Designing a minibinder against a NifU family protein

The target is a NifU family protein from Actinomycetota, possibly a single domain of it.

Target sequence: MSGRRQPDIESVVSALHPFSSGLEADGYTLQVGLADGEGLCVEIVAGPEACEDCLIPKEMFTQMIVSTLDSKGLAFERVTLVYPNDRN

Starting binder sequence: NLIEEIAERLQEFFKIFKKHRKLKLFIIFIITQIEDNDELDAEILENIFESDFEFYIKWMKKEDESEEEIKEIKYIFEQVLDMFLEILEEKQ

Folding the sequences together gives this model.
């Protein structure tokens, strides 16, 4: 059971901490979870006073997250970003 | 601890430029690129900022940003670049 190529969730949280810290100042919480296979799900949760003008386009932030994880050797085959208003 | 000093200066800076709060998250992205670079010099730093500015503007043009807003964003990028260049000189 050992030997699966799966980055440690704690390492992902650490790598994304600059983003999560900046988002918390704007009223958002960044949550990470592993998805089936080698997928990563990053969810942005809005608190009661979240700043709607503070979020960048989802595809842009996804590219930034992927680039950051790649540079730290934490690459995933799929990264999915979920924004608070993903109603479609 | 120069990175912490930059982070503190950026907090004060964005209090002044409230309408560009989206840019804060992108500047954090730039900082992560800089932290990963062991052999940083002024040319490399300037290339990072130029490339990242073009990336940011490309996305913001899709959002119909005015030419005045683009100029303000460029000014912010130049100020942040100057902060990093000062830190780089202090390490000599």
């Amino acid at each position: 059971m050992s030997g699966r190529r799966q980055p440690d969730i704690e390492s992902v949280v650490s790598a994304l901490h600059p983003f999560s810290s900046g988002l918390e100042a704007d009223g958002y919480t960044l949550q990470v979870g592993l998805a089936d296979g080698e997928g990563l799900c990053v969810e942005i949760v809005a608190g009661p006073e979240a700043c709607e003008d503070c979020l960048i386009p989802k595809e842009m932030f996804t590219q930034m997250i992927v680039s950051t994880l790649d540079s730290k050797g934490l690459a995933f085959e799929r990264v999915t970003l979920v924004y608070p208003n993903d109603r479609n | 601890n120069l990175i912490e000093e930059i982070a503190e200066r950026l907090q004060e800076f964005f209090k002044i430029f409230k309408k560009h709060r989206k840019l804060k998250l992108f500047i954090i992205f730039i900082i992560t690129q800089i932290e990963d670079n062991d052999e940083l010099d002024a040319e490399i730093l300037e290339n990072i900022f130029e490339s990242d500015f073009e990336f940011y503007i490309k996305w913001m043009k899709k959002e119909d940003e005015s030419e005045e807003e683009i100029k303000e964003i460029k000014y912010i990028f130049e100020q942040v670049l100057d902060m990093f260049l000062e830190i780089l000189e202090e390490k000599q």

Every structure and binding outcome here comes from computation rather than experiment.

Round 1. What happens when the binder takes the mutations Phe29 to Leu, Phe55 to Asp and Met60 to Ser?

Prediction: The variant ranks far lower, and the starting design remains the current lead. Originally, Phe29 rests against target Phe19, Met64 and Ser67, Phe55 against target Met60 and Gln63, and binder Met60 against target Pro57. The variant cannot be placed reliably, so its contacts are unknown. Removing so much nonpolar surface is a plausible cause.

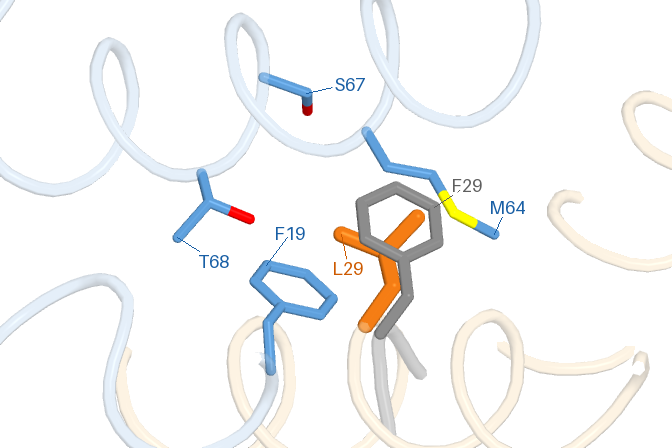
Phe29 to Leu, with the old side chain gray, the new one orange, and target Phe19, Met64, Ser67 and Thr68 blue. Only one of the repeated predictions is pictured each time, with dashes for its possible hydrogen bonds; the description keeps to bonds found in a majority of the models.

Round 2. How does the binder fare with Phe26 to Leu, Tyr56 to Lys and Glu63 to Leu?

Prediction: It is predicted to bind much more weakly. Phe26 spans target Met60 and Met64, whereas Leu26 reaches only the former. Lys56 merely grazes target Met60, where tyrosine lay against it, and Leu63 still meets target Pro57. Methionine pairs well with aromatic rings, so losing both rings may be the cost.

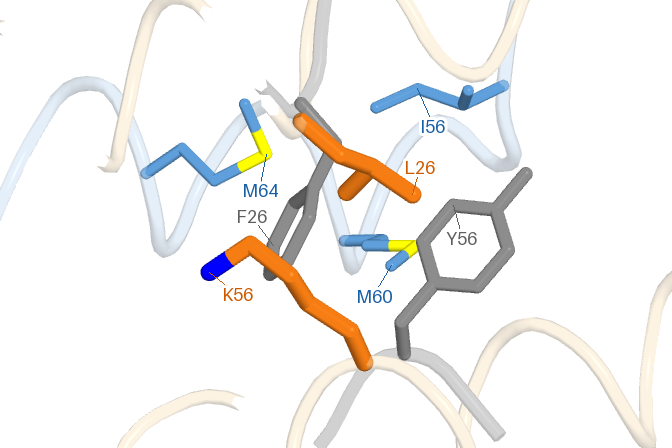
Phe26 to Leu and Tyr56 to Lys, with target Ile56, Met60 and Met64.

Round 3. What follows from Lys22 to Val, Lys24 to Asn and Leu25 to Lys in the binder's second helix?

Prediction: Predicted binding is far weaker. Leu25 sits among target Phe19, Leu23, Ile56 and Phe61. Lys25 retains only Ile56 of these, forming instead a salt bridge to target Asp26 and a hydrogen bond to the target's Cys54 backbone. Asn24 loses its predecessor's salt bridge, Val22 covers less of the target loop from Asp53 to Ile56, and the binder shifts. A charge probably suits the greasy site around position 25 poorly.

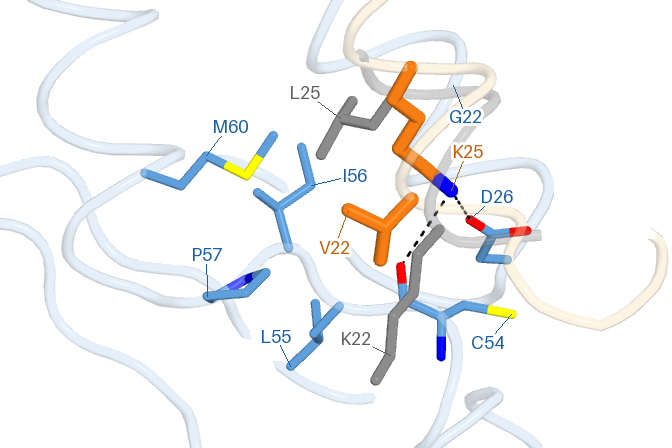
Leu25 to Lys and Lys22 to Val, with target residues including Asp26, Cys54 and Ile56.

Round 4. Where do Phe29 to Tyr, Thr32 to Ile and Glu63 to Asn leave the binder?

Prediction: It ranks higher and becomes the current lead, carrying all three mutations forward. Tyr29 preserves the ring's contacts and adds a hydrogen bond to target Ser67. Thr32 meets only target Pro18, while the more hydrophobic Ile32 also reaches target Phe19 and Thr68. Asn63 lets go of target Pro57. Fuller coverage around target Phe19 may help, though no mutation is tested alone.

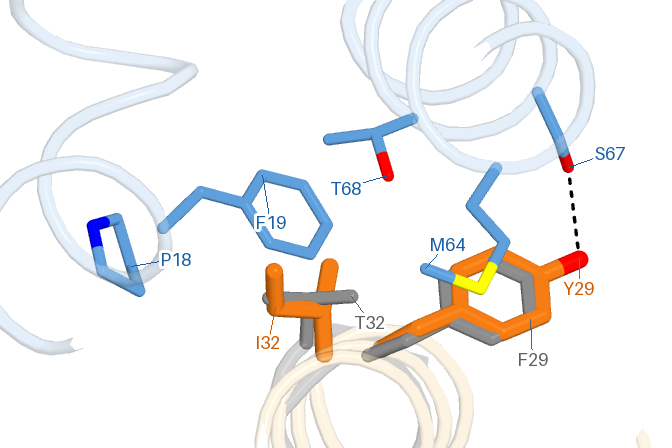
Phe29 to Tyr and Thr32 to Ile, with target Pro18, Phe19, Met64, Ser67 and Thr68.

Round 5. What does Gln11 to Glu do in the binder's first helix?

Prediction: The rank is about the same, and the current lead stays. Neither side chain makes a lasting contact with the target, which probably explains why the added charge matters little.

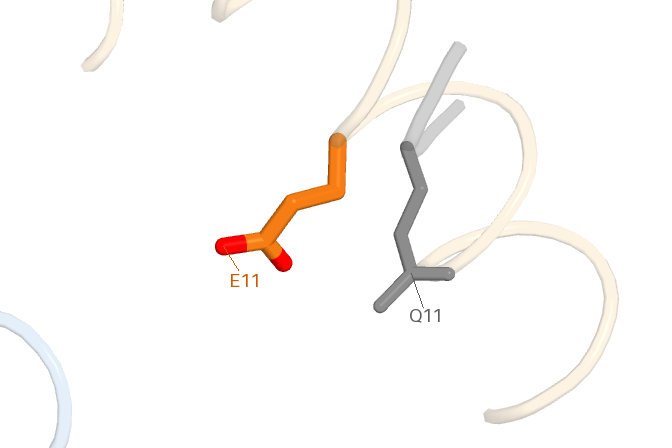
Gln11 to Glu, with no target residue near enough to draw.

Round 6. How does the binder respond to Lys22 to Pro, Phe26 to Leu and Trp59 to Thr?

Prediction: It underperforms the current lead in silico. Pro22 stays along the target loop but loses Asp53, Leu26 gives up target Met64, and Thr59 still meets target Pro57. Smaller side chains and proline's tendency to disturb helices could both contribute.

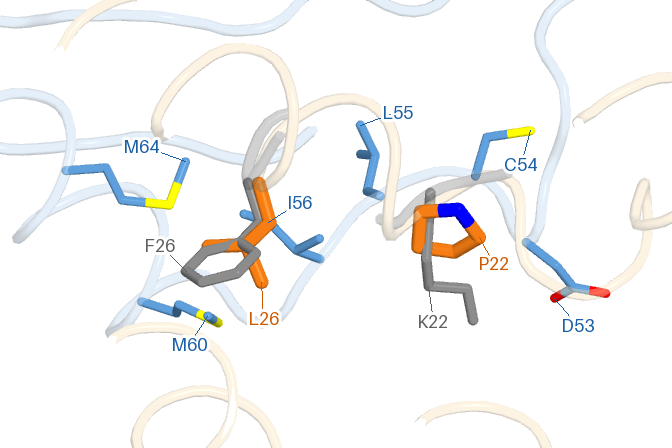
Lys22 to Pro and Phe26 to Leu, with target Asp53 through Ile56, Met60 and Met64.

Round 7. What if binder Lys22 to Pro and Phe26 to Leu come with Ile76 to Val?

Prediction: This combination is far inferior by the score. Pro22 again loses target Asp53, and Leu26 now holds target Met64 at the expense of target Met60. Position 76, in the binder's fourth helix, has no stable target contact either way. The contacts do not explain the size of the drop.

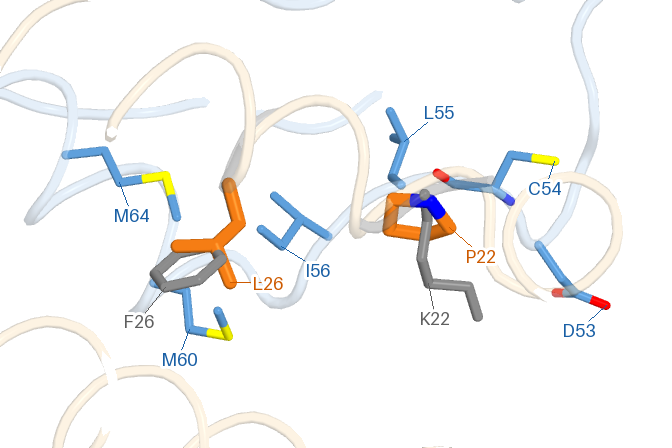
Lys22 to Pro and Phe26 to Leu, beside target Asp53 through Ileu56, Met60 and Met64.

Round 8. What comes of Ile32 to Pro, Gln33 to Asn and Phe55 to Met in the binder?

Prediction: Predicted binding is much weaker. In the current lead, Ile32 covers target Pro18, Phe19 and Thr68, Gln33 brushes target Ser67, and Phe55 lies over target Pro57, Glu59 and Met60. No dependable arrangement emerges for the variant. Proline cannot donate a backbone hydrogen bond, so it may distort the binder's second helix.

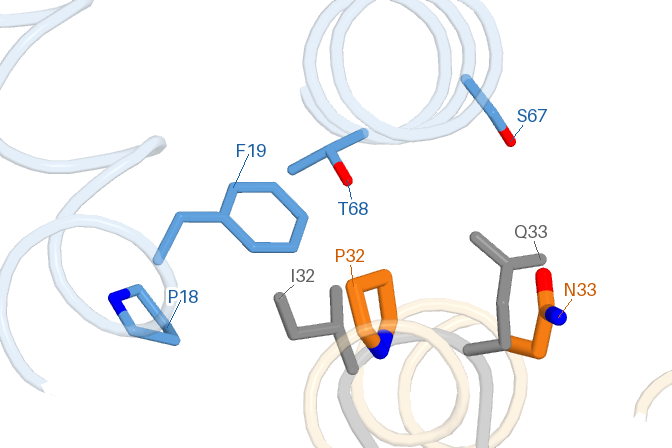
Ile32 to Pro and Gln33 to Asn, with target Pro18, Phe19, Ser67 and Thr68.

Round 9. How do Leu23 to Ile, Leu25 to Met and Tyr29 to Lys affect the binder?

Prediction: It ranks far below the current lead. Lys29 remains against target Phe19 and Met64 but loses Ser67. Met25 trades target Phe61 for Gly22, and Ile23 loses a faint contact with target Ile56. Placing a charge against nonpolar side chains is a likely penalty, though the other mutations may share the blame.

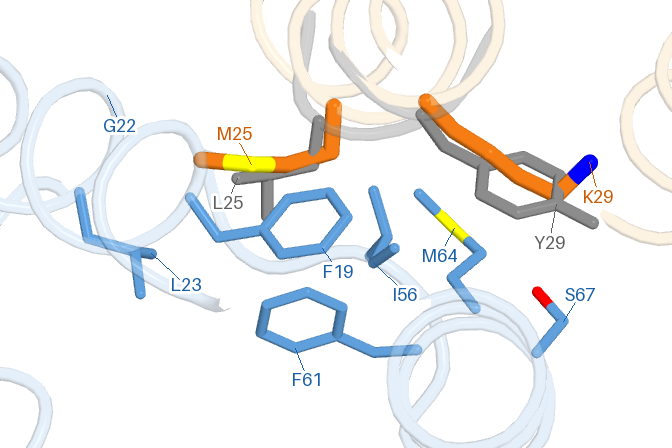
Leu25 to Met and Tyr29 to Lys, with target residues including Phe19, Phe61, Met64 and Ser67.

Round 10. What is the effect of binder Lys22 to Met, Phe26 to Leu and Phe55 to Trp?

Prediction: Predicted binding is essentially unchanged, and the current lead stays. Met22 loses target Asp53 and Leu55, and Leu26 loses target Met60. Trp55 keeps target Met60 while exchanging Pro57 and Glu59 for Gln63 and Met64. Its larger ring may offset the losses elsewhere.

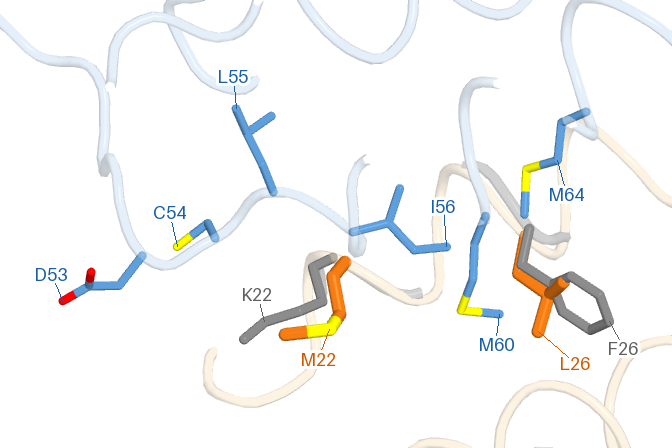
Lys22 to Met and Phe26 to Leu, with target Asp53 through Ile56, Met60 and Met64.

Round 11. What does binder Arg21 to Lys do on its own?

Prediction: The variant ranks about level and is not adopted. Arginine's salt bridge to target Asp26 gives way to a lysine contact with target Cys54, while binder Tyr56 picks up target Met60. That particular salt bridge appears dispensable.

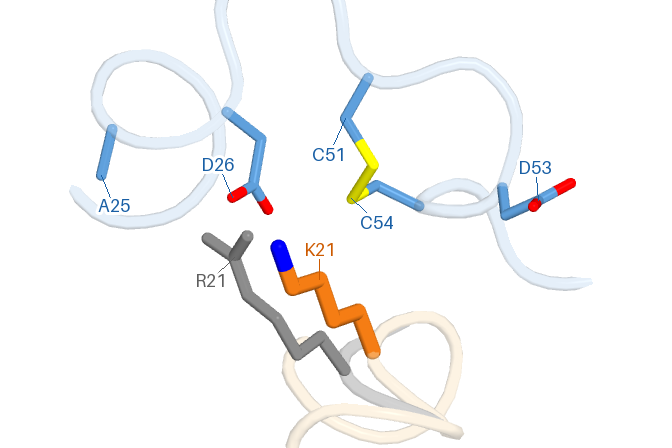
Arg21 to Lys, with target Ala25, Asp26, Cys51, Asp53 and Cys54.

Round 12. How does a binder with Arg21 to Gln, Lys22 to Arg and Tyr29 to Leu compare?

Prediction: It is predicted to bind far more weakly. Gln21 exchanges the salt bridge for contact with target Cys54, and Arg22 loses target Leu55 and Ile56. Leu29 touches target Phe19 and Met64 but not Ser67. Reduced loop coverage or an awkward fit of branched leucine could be responsible.

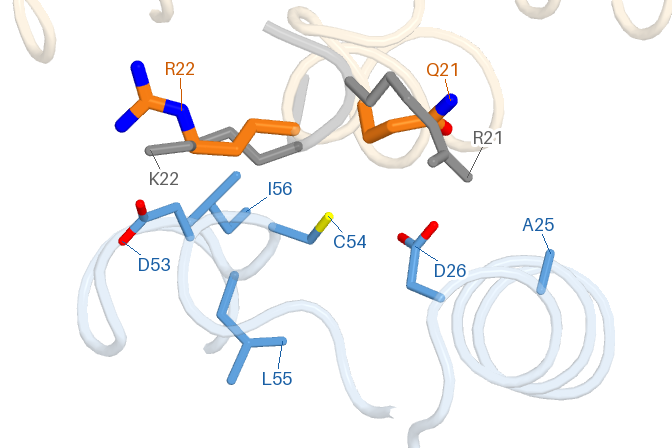
Lys22 to Arg and Arg21 to Gln, with target Ala25, Asp26 and Asp53 through Ile56.

Round 13. What results from Lys22 to Ser, Ile32 to Tyr and Trp59 to Leu in the binder?

Prediction: The design underperforms by a wide margin in silico. Tyr32 keeps isoleucine's partners, reaches target Lys72 and hydrogen bonds to the target's Ala15 backbone. However, Ser22 covers less of the loop, and Leu59 moves from target Pro57 to Met60. Binder Lys24 also loses target Gly22, and binder Leu25 loses target Ile56. Local gains may be outweighed by a poorer fit along the helix.

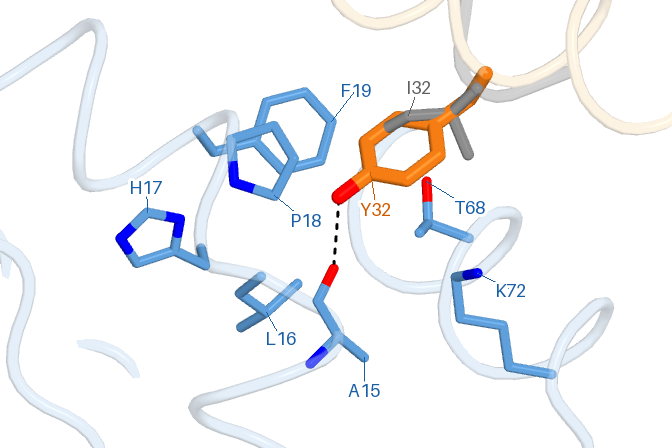
Ile32 to Tyr, with target residues including Ala15, Pro18, Phe19, Thr68 and Lys72.

Round 14. Where does the binder stand after Lys22 to Glu, Phe26 to Ala and Trp59 to Thr?

Prediction: It ranks lower. Ala26 only skims target Met64, and Glu22 loses target Asp53 and Leu55, although Thr59 reaches target Met60 as well as Pro57. The missing ring at position 26 and a negative charge near the acidic loop are both reasonable suspects.

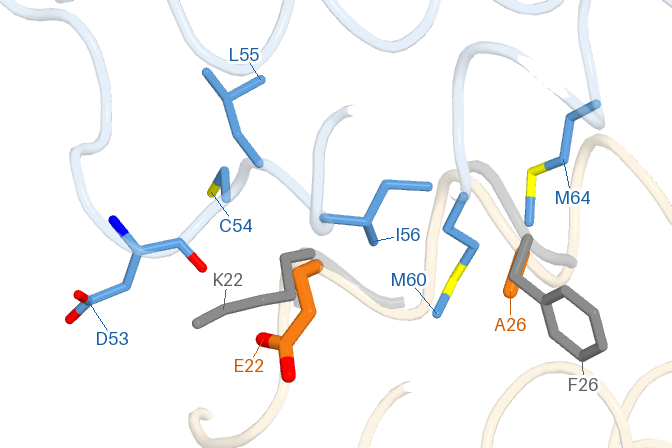
Lys22 to Glu and Phe26 to Ala, with target Asp53 through Ile56, Met60 and Met64.

Round 15. What happens with binder Phe26 to Asp, Asp52 to Leu and Tyr56 to Lys?

Prediction: The result is far inferior by the score. Binder Asp26 lies against target Met64 alone, and Lys56 meets target Met60 where tyrosine met Pro57. Leu52 leaves target Met60 and scarcely reaches Met64. Covering methionines with charged groups probably costs hydration with little in return.

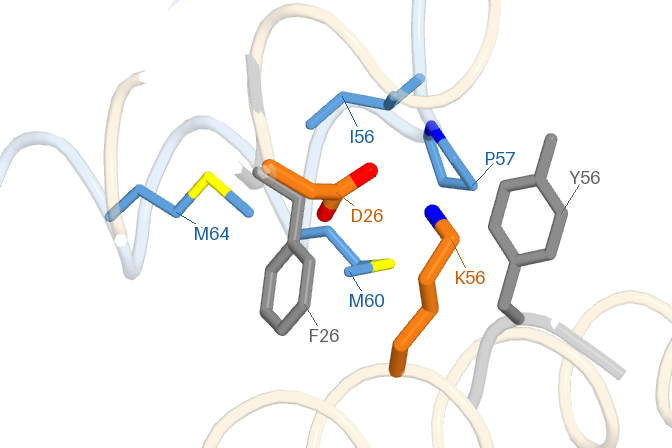
Phe26 to Asp and Tyr56 to Lys, with target Ile56, Pro57, Met60 and Met64.

Round 16. How does the binder fare with Ala7 to Tyr, Gln11 to Glu and Phe55 to Trp?

Prediction: It is predicted to bind more tightly, and all three mutations enter the current lead. Trp55 again spans target Met60, Gln63 and Met64, while binder Tyr56 and Trp59 both gain target Met60. Tyr7 only brushes target Pro18, and Glu11, which changed little alone, has no steady partner. Tryptophan seems the likeliest contributor, but its effect is not isolated.

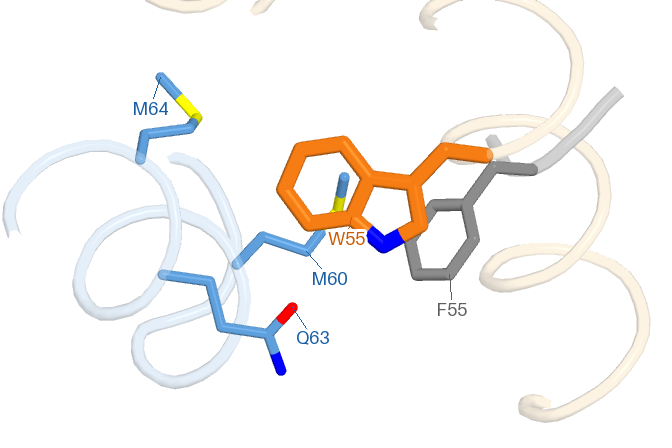
Phe55 to Trp, with the old binder overlaid on the new pose beside target Met60, Gln63 and Met64.

Round 17. What follows from binder Tyr29 to Met alone?

Prediction: Predicted binding is stronger, and Met29 joins the current lead. Methionine keeps target Phe19 and Met64 while giving up the hydrogen bond to Ser67, so that bond is evidently optional. Binder Trp55 gains a hydrogen bond to target Gln63, and binder Lys22 loses target Ile56. Leucine and lysine had the same partners as Met29 in variants that ranked far lower, so contacts alone do not distinguish them. A flexible, unbranched, uncharged chain may simply fit better.

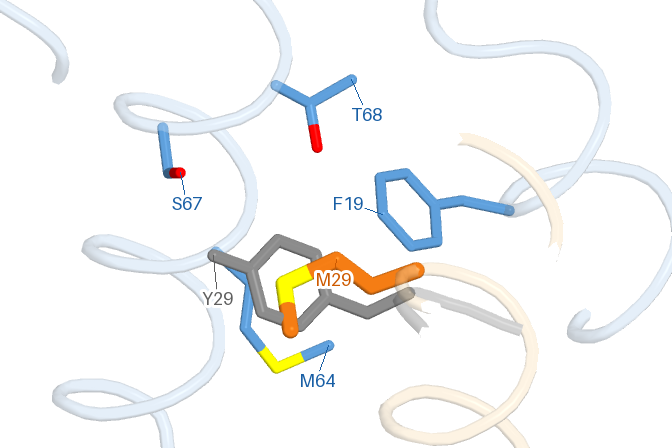
Tyr29 to Met, with target Phe19, Met64, Ser67 and Thr68.

Round 18. What do Lys22 to Pro, Phe26 to Leu and Asp64 to Gly do to this binder?

Prediction: It ranks much lower. Phe26 now spans target Ile56, Met60 and Met64, of which Leu26 retains only Met64. Pro22 meets target Ile56 instead of Cys54, and binder position 64, in a loop, has no persistent target contact before or after. Lost ring coverage and altered backbone preferences may combine.

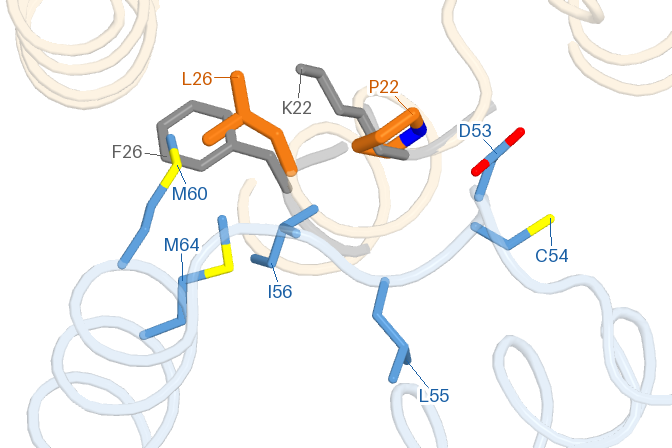
Lys22 to Pro and Phe26 to Leu, near target Asp53 through Ile56, Met60 and Met64.

Round 19. How does the binder respond to Phe26 to Tyr, Ile28 to Tyr and Asp36 to Ala?

Prediction: Predicted binding is far weaker. Tyr26 keeps phenylalanine's partners but brings a hydroxyl to a nonpolar patch. Tyr28 trades target Pro18 for Gly22, Ala36 loses the salt bridge to target Lys72, and binder Trp55 loses its hydrogen bond to target Gln63. Any of these could matter.

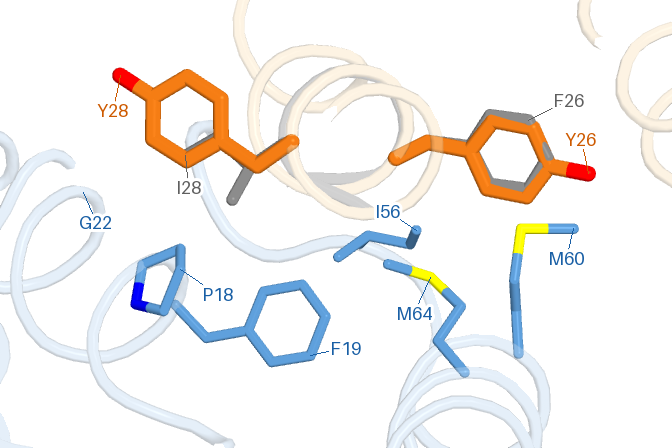
Phe26 to Tyr and Ile28 to Tyr, with target Pro18, Phe19, Gly22, Ile56, Met60 and Met64.

The best design overall comes from round 17. It ranks far higher than the start and has a confidently predicted interface. It carries Ala7 to Tyr, Gln11 to Glu, Phe29 to Met, Thr32 to Ile, Phe55 to Trp and Glu63 to Asn.

Final binder sequence: NLIEEIYERLEEFFKIFKKHRKLKLFIIMIIIQIEDNDELDAEILENIFESDFEWYIKWMKKNDESEEEIKEIKYIFEQVLDMFLEILEEKQ

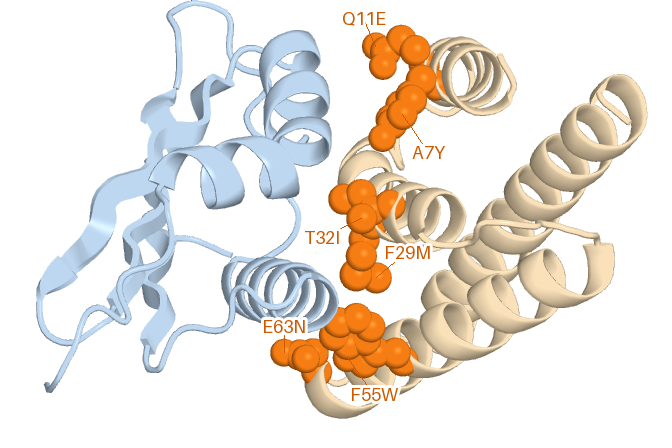
The final complex, with the target pale blue, the binder pale orange and side chains that differ from the start as orange spheres.

The predictions favor a continuous nonpolar face on the binder's second helix. Leu25 sits among target Phe19, Leu23, Ile56 and Phe61, while Phe26 spans target Ile56, Met60 and Met64. Ile28 and Ile32 cover target Pro18 and Phe19. At position 29, against target Phe19 and Met64, methionine is preferred to tyrosine, the only gain traced to a single mutation.

On the third helix, the predictions favor aromatic Trp55, Tyr56 and Trp59 around target Met60, with Trp55 also hydrogen bonding to target Gln63. Charges fit at the rim: binder Arg21 and Lys24 pair with target Asp26, binder Lys22 lies by target Cys54, and binder Asp36 pairs with target Lys72.

The changes to avoid are less certain, because they were tried in combinations. The predictions disfavor charges at binder positions 25, 26, 29, 55 and 56, proline in the second helix, leucine at 29, and tyrosine at 28 or 32. They also favor keeping Phe26, since designs with a smaller residue there rank lower except in one combination that includes Trp55.